Biochemist: The target is the WbuC cupin fold metalloprotein from Fastidiosibacteraceae: MKKIDHALMTAMAQNAKESPRLRAHHNFHAELSDLVNRLAIHLKKGTYIRPHRHSESHKWELIIALKGQMGVLIYDDMGVTVDKFVLGADGDTLGFEMKPNTWHALYAISEDALFFEVKPGPFTPTAEDDFAKWAPKEGDKEVVDFMRWQELAKVGESYS

The starting nanobody, numbered sequentially along its chain, is: EVQLVESGGGVVQPGRSLRLSCAASGFIFRLSSMHWVRQAPGKGLEWIGNIFSAGGTYYNPSLKSLVTISRDDSTNTLYLQMNSLRAEDTAIYYCARGYDDDPYFPIEYFASWGKGTLVTVSS

Modelled complex:
């Protein structure tokens, strides 16, 4: 039996704080080969998640907020924002599910945010073509400006 | 303070087996991904593999038939079992704390390492 309890949440927040990426994953699936991947992800404000998709036809993804507030951006293939909303445990949108091949990114609004993710397995690495070419790579100098754009972006806008 | 202490190194004959240990403290071991890395004389770091918080393992493909990583969360101890040792397995062996269960967390970002234990495989 594995619980999502305050001890887990506190430990994940500490791991995220200590991480140079300012986020931490905790897998509930024992093996990467499990048929359903279930994981919690803690975000510190300032962490960068490069916009990406899961292009395999069975790779839906469910995301449920457990703590704090996050911005969610949905893009088309050209990087134009087609939807933007706040995901939060105390807000109107507590969770959402994406169809396969949906370009998306999340960013923390609160200092600490936590969500739970469920998606079909087995785990496969995200291919280079499934990272958005119009978005900077993790560690690029442009990340700071891109993240500012994500916070300010409206439906119909793109970074470039 | 995070502490990682490797033990079990020494001189061993080719073809033999050896089990290394890593005693961990200063963090929540049972929720951490843990890694083994080695460095042969004059060589760069070579990642051996990791064990996730839930016990699943992921290995360097070139080593997966020779090594087994395990953990004991009740004693905060990480283990590396090495079999059929060869002279080329001579190296300093380090344990390292992973920050999370992301299988692609870059080795270059590991800030918590043990001092290492030397394994010498010679006749």

Structural biologist: All structures and changes in binding here are predictions, not measurements.

Biochemist: What does A111Q in CDR3 do?

Structural biologist: It is predicted to be beneficial. Alanine has no lasting target contact, while the longer glutamine just reaches target P20. Binder Y99 stops packing against target E18, so the contacts hardly explain the gain. This mutant becomes the best design so far.

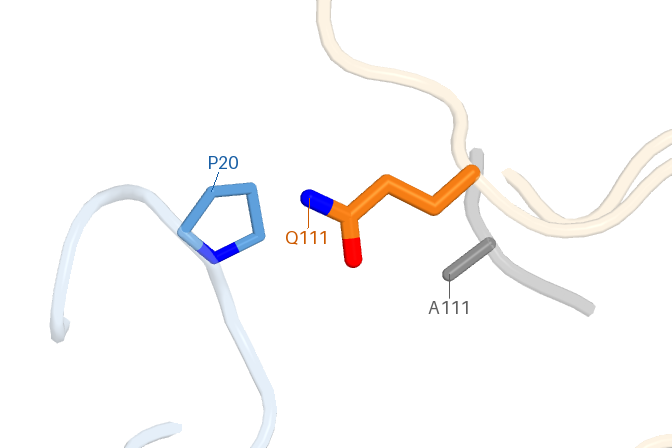
A111Q is shown beside target P20, with the old side chain gray, the new one orange and target residues blue. The close-ups each come from a single predicted structure, whose polar contacts are dashed; the description keeps to bonds found in a majority of the models.

Biochemist: And adding A54L+G56Y+T57K+Y104M?

Structural biologist: That is predicted to destabilize the complex greatly, and is dropped. Beforehand, binder A54 and G56 in CDR2 meet target A30, binder T57 grazes target E31, and binder Y104 lies against target F123 and P125. The mutant cannot be placed reliably. Larger side chains may crowd CDR2, but no single edit can be blamed.

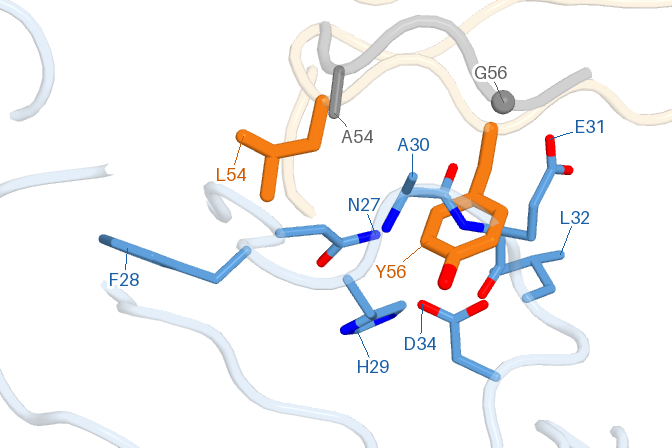
G56Y and A54L are overlaid on the earlier design's pose, near target A30, E31 and L32.

Biochemist: What about S32D+D100S?

Structural biologist: The pair is predicted to be neutral and is not kept. In CDR1, D32 hydrogen-bonds to target N15, which serine only brushes. In CDR3, S100 preserves aspartate's packing against target A24 and H25 and its hydrogen bond to the H25 backbone, suggesting these contacts need no charge.

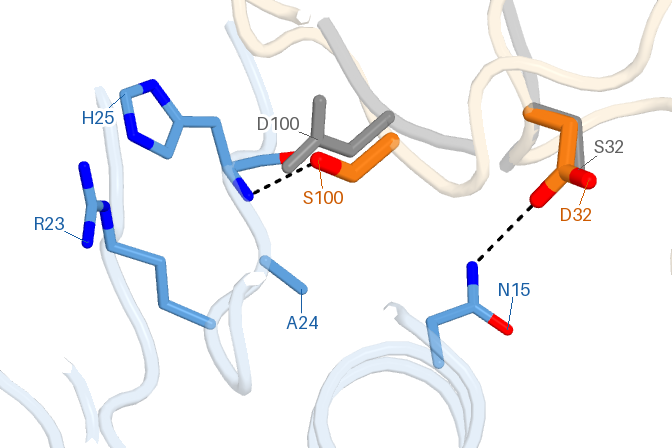
D100S and S32D appear with target N15, R23, A24 and H25.

Biochemist: How does D100H+Y104N+P106D+Y109Q fare?

Structural biologist: It is predicted to be strongly deleterious and is discarded. These CDR3 edits replace residues touching target H25, F123, R21 and P20, among others. Removing two aromatic rings and a proline could cost both packing and loop shape, but there is no dependable model of the new contacts.

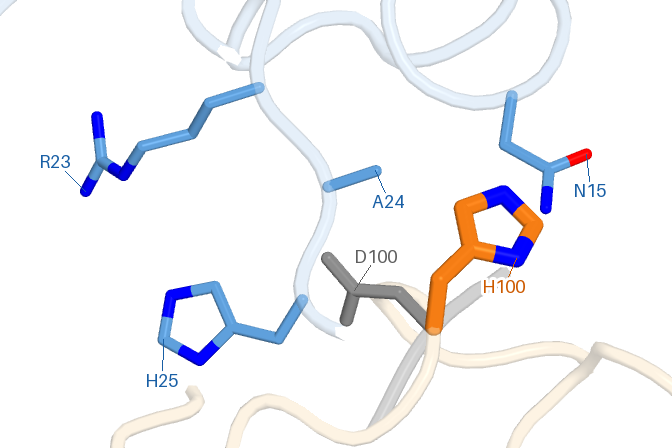
D100H is drawn with target N15, R23, A24 and H25.

Biochemist: And S32D by itself?

Structural biologist: A large destabilization is predicted, with no trustworthy binding geometry, so serine stays beside target N15. Since the same edit is tolerated alongside D100S, one inference is that aspartates at binder positions 32 and 100 repel each other.

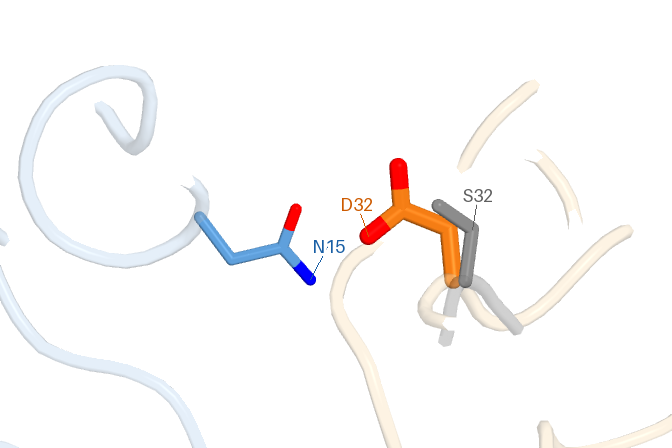
S32D is overlaid on the earlier design's pose beside target N15.

Biochemist: What happens with D100S+Y104D?

Structural biologist: This mutant is predicted to stabilize the complex and becomes the best design so far, retaining Q111. Binder S100 again holds target A24 and H25. Binder D104 only skims target R21, F123 and P125, giving up tyrosine's packing and its hydrogen bond to the target T126 backbone. Elsewhere, binder Y109 gains a hydrogen bond to target E138. Serine may avoid burying a charge, and aspartate may suit the positive target R21, but neither edit is isolated.

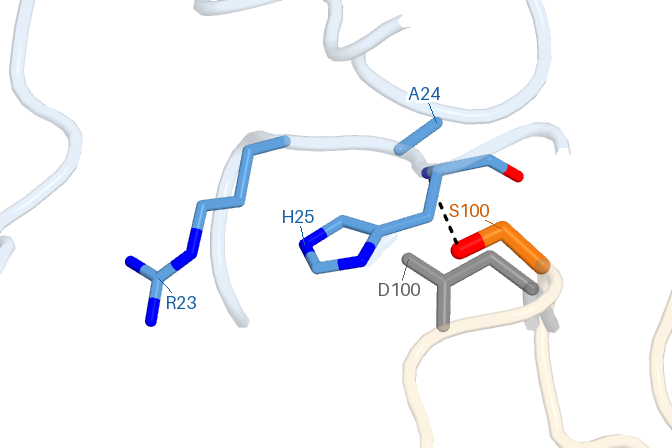
D100S is shown with target R23, A24 and H25.

Biochemist: From there, what does A54I+G56Y+P106D+Y109W do?

Structural biologist: It is predicted to be deleterious and is set aside. Binder I54 reaches target N27 and A30, while binder Y56 meets target E31 and L32 but loses glycine's backbone hydrogen bond to target A30. Binder D106 loses proline's contact with target R21, and binder W109 keeps its packing without the hydrogen bond to target E138. The added bulk apparently does not repay those losses.

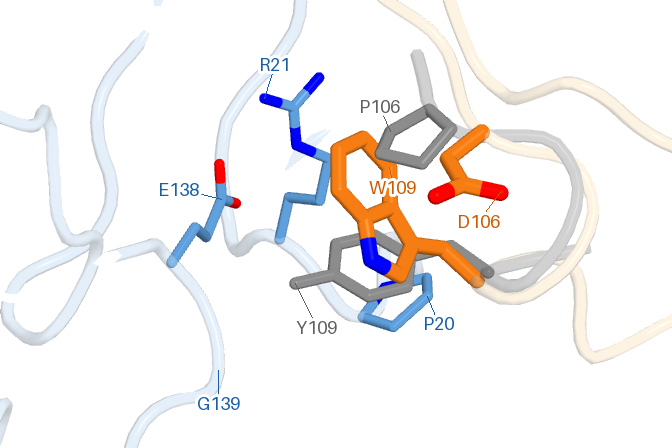
Y109W and P106D appear with target P20, R21, E138 and G139.

Biochemist: And S32D+A54G+F105W+F110L?

Structural biologist: Together they are predicted to be beneficial, making this the best design so far. Binder D32 still only brushes target N15, and binder W105 rests against target R21, without phenylalanine's contact with target P20. Neither G54 nor L110 of the binder touches the target steadily. The gain may be indirect: binder L31 and S53 gain hydrogen bonds to target N15 and H26, respectively, and binder Y58 reaches target F123. No edit earns the credit alone, though D32 is again tolerated in a binder carrying S100.

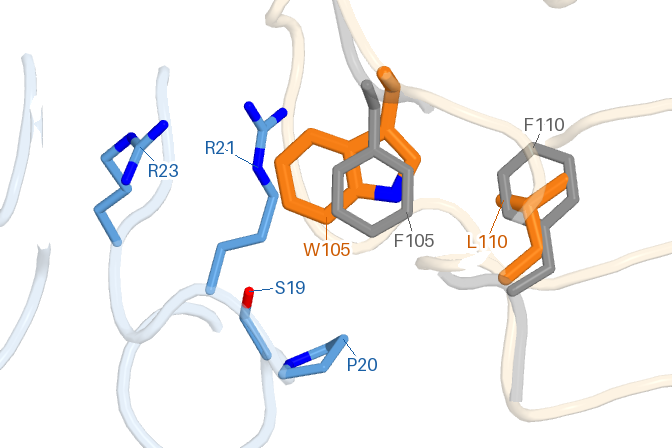
F105W and F110L are drawn with target S19, P20, R21 and R23.

Biochemist: What comes of D32Y+Y58N on that background?

Structural biologist: The pair is predicted to destabilize the complex severely and is not kept. Binder Y32 gains packing against target A11 and N15, but binder L31 and R97 lose their hydrogen bonds to that asparagine. In CDR2, N58 loses tyrosine's contacts with target L32 and F123, a hydrophobic patch probably ill suited to a short amide. Either edit could be responsible.

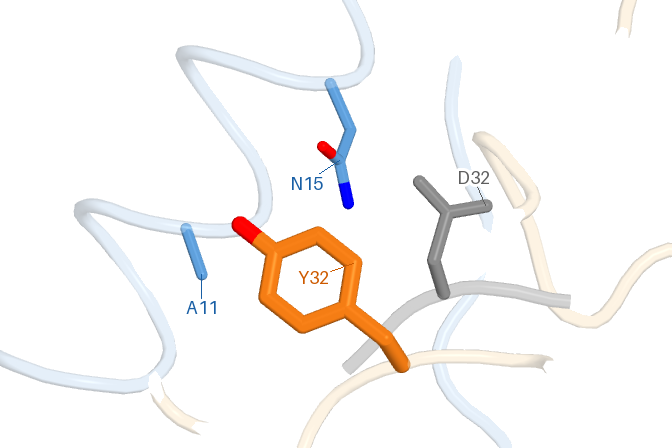
D32Y is shown beside target A11 and N15.

Biochemist: How about P103L+Q111A?

Structural biologist: This mutant is predicted to be highly deleterious and is dropped. Leucine touches target L32 and F123, as proline does, but binder Y58 loses target F123. Shortening binder Q111 leaves only a glancing contact with target P20.

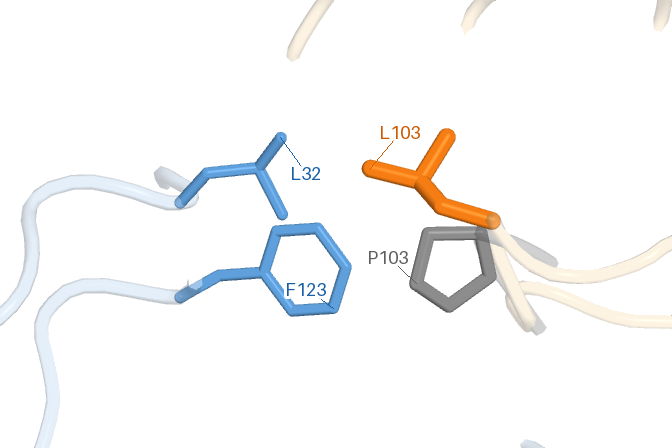
P103L appears with target L32 and F123.

Biochemist: And P103L alone?

Structural biologist: It too is predicted to destabilize the complex greatly, so proline stays. Here leucine keeps target F123 but loses target L32, and the backbones of binder D101 and D104 lose hydrogen bonds to target N27 and R21. Proline's ring probably both fits this patch and holds CDR3 in shape.

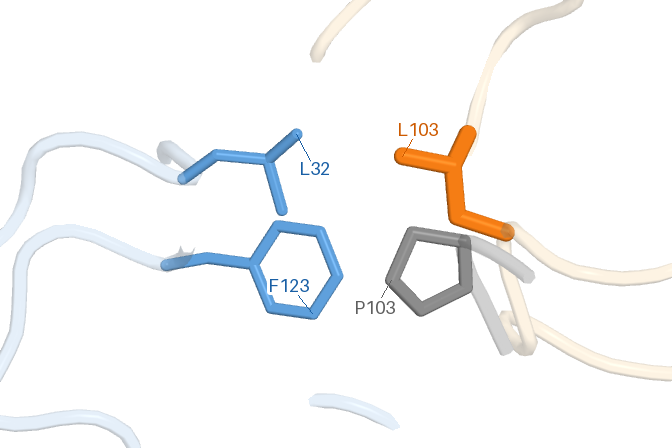
P103L is drawn beside target L32 and F123.

Biochemist: What does F52W do in CDR2?

Structural biologist: It is predicted to be deleterious, and phenylalanine is retained. Tryptophan keeps target L32 and adds target N27 and E31, while binder D104 loses its backbone hydrogen bond to target R21. The larger ring touches more, but may nudge CDR3 out of position.

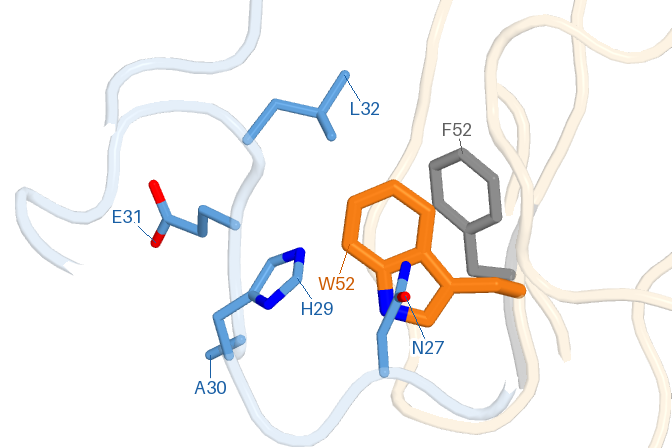
F52W is shown with target N27, H29, A30, E31 and L32.

Biochemist: What about S100D+Q111A?

Structural biologist: Reverting both is predicted to be strongly deleterious, so neither is kept. Binder D100 still bonds to the target H25 backbone, but binder A111 loses target P20. Binder D32 gains a hydrogen bond to target N15, while binder L31, S53 and R97 lose theirs to target N15 or H26. This fits the proposed repulsion between the two aspartates, though losing glutamine may contribute.

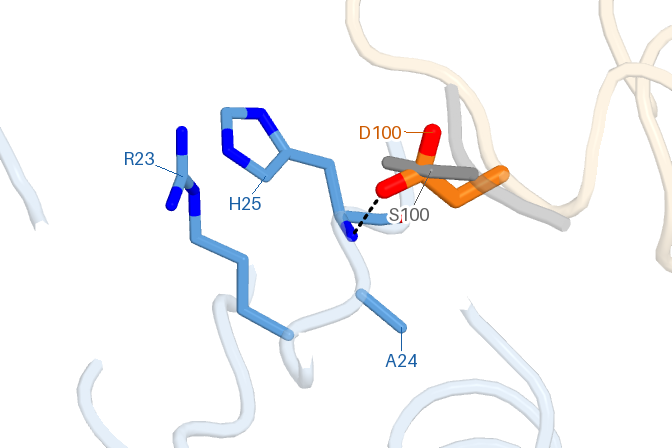
S100D appears with target R23, A24 and H25.

Biochemist: And Y58L+G98A+S100D+P106D?

Structural biologist: The set is predicted to destabilize the complex sharply and is discarded. It removes the ring covering target L32 and F123, pairs binder D32 with D100 again, and replaces a glycine and a proline that may shape CDR3. No reliable pose emerges, so the cause stays unresolved.

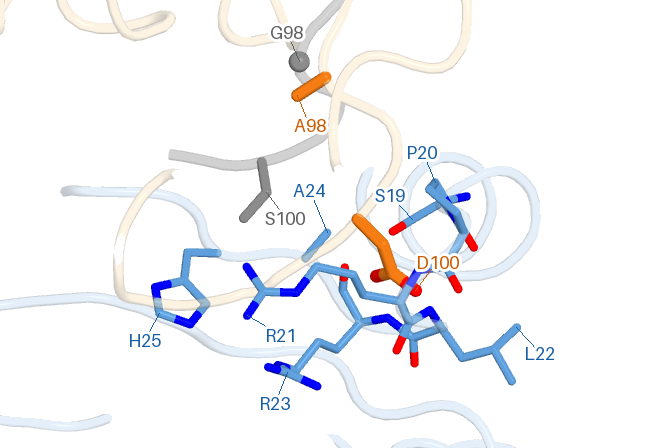
S100D and G98A are overlaid on the earlier design's pose, near target S19 through H25.

Biochemist: How does R97N fare?

Structural biologist: It is predicted to be neutral and is not adopted. At the base of CDR3, arginine makes a salt bridge with target E18 and a hydrogen bond to target N15, and asparagine makes neither. The contacts do not explain this tolerance, though water may compensate for such polar bonds.

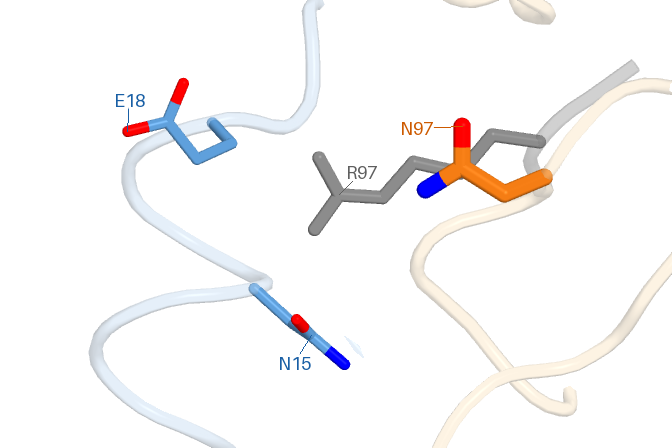
R97N is drawn with target N15 and E18.

Biochemist: Which design is best overall?

Structural biologist: The one carrying S32D+A54G+D100S+Y104D+F105W+F110L+A111Q. It is predicted to form a far more stable complex than the start, with a confidently modelled interface: EVQLVESGGGVVQPGRSLRLSCAASGFIFRLDSMHWVRQAPGKGLEWIGNIFSGGGTYYNPSLKSLVTISRDDSTNTLYLQMNSLRAEDTAIYYCARGYSDDPDWPIEYLQSWGKGTLVTVSS

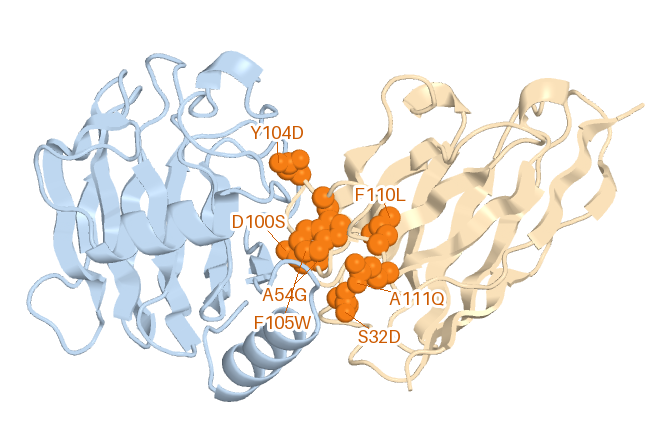
The whole final complex shows the target pale blue, the binder pale orange and side chains that differ from the start as orange spheres.

Biochemist: So what does this target want from a binder?

Structural biologist: The predictions favor a CDR3 that follows target A24 to N27 through binder S100 and D101, using backbone hydrogen bonds. Around target P20 and R21, they favor the binder's aromatic Y99, W105 and Y109, an acidic D102 for the salt bridge, and glutamine over alanine at 111. Of these, only Q111 is tested alone.

The hydrophobic patch at target L32 and F123 is best served by binder F52, Y58 and especially P103, whereas the salt bridge from binder R97 appears dispensable. In the binder, the predictions argue against leucine at 103, tryptophan at 52, and aspartates at both 32 and 100. Bulky residues at 54 and 56 and aspartate at 106 also look unfavorable, though only on evidence from combined edits.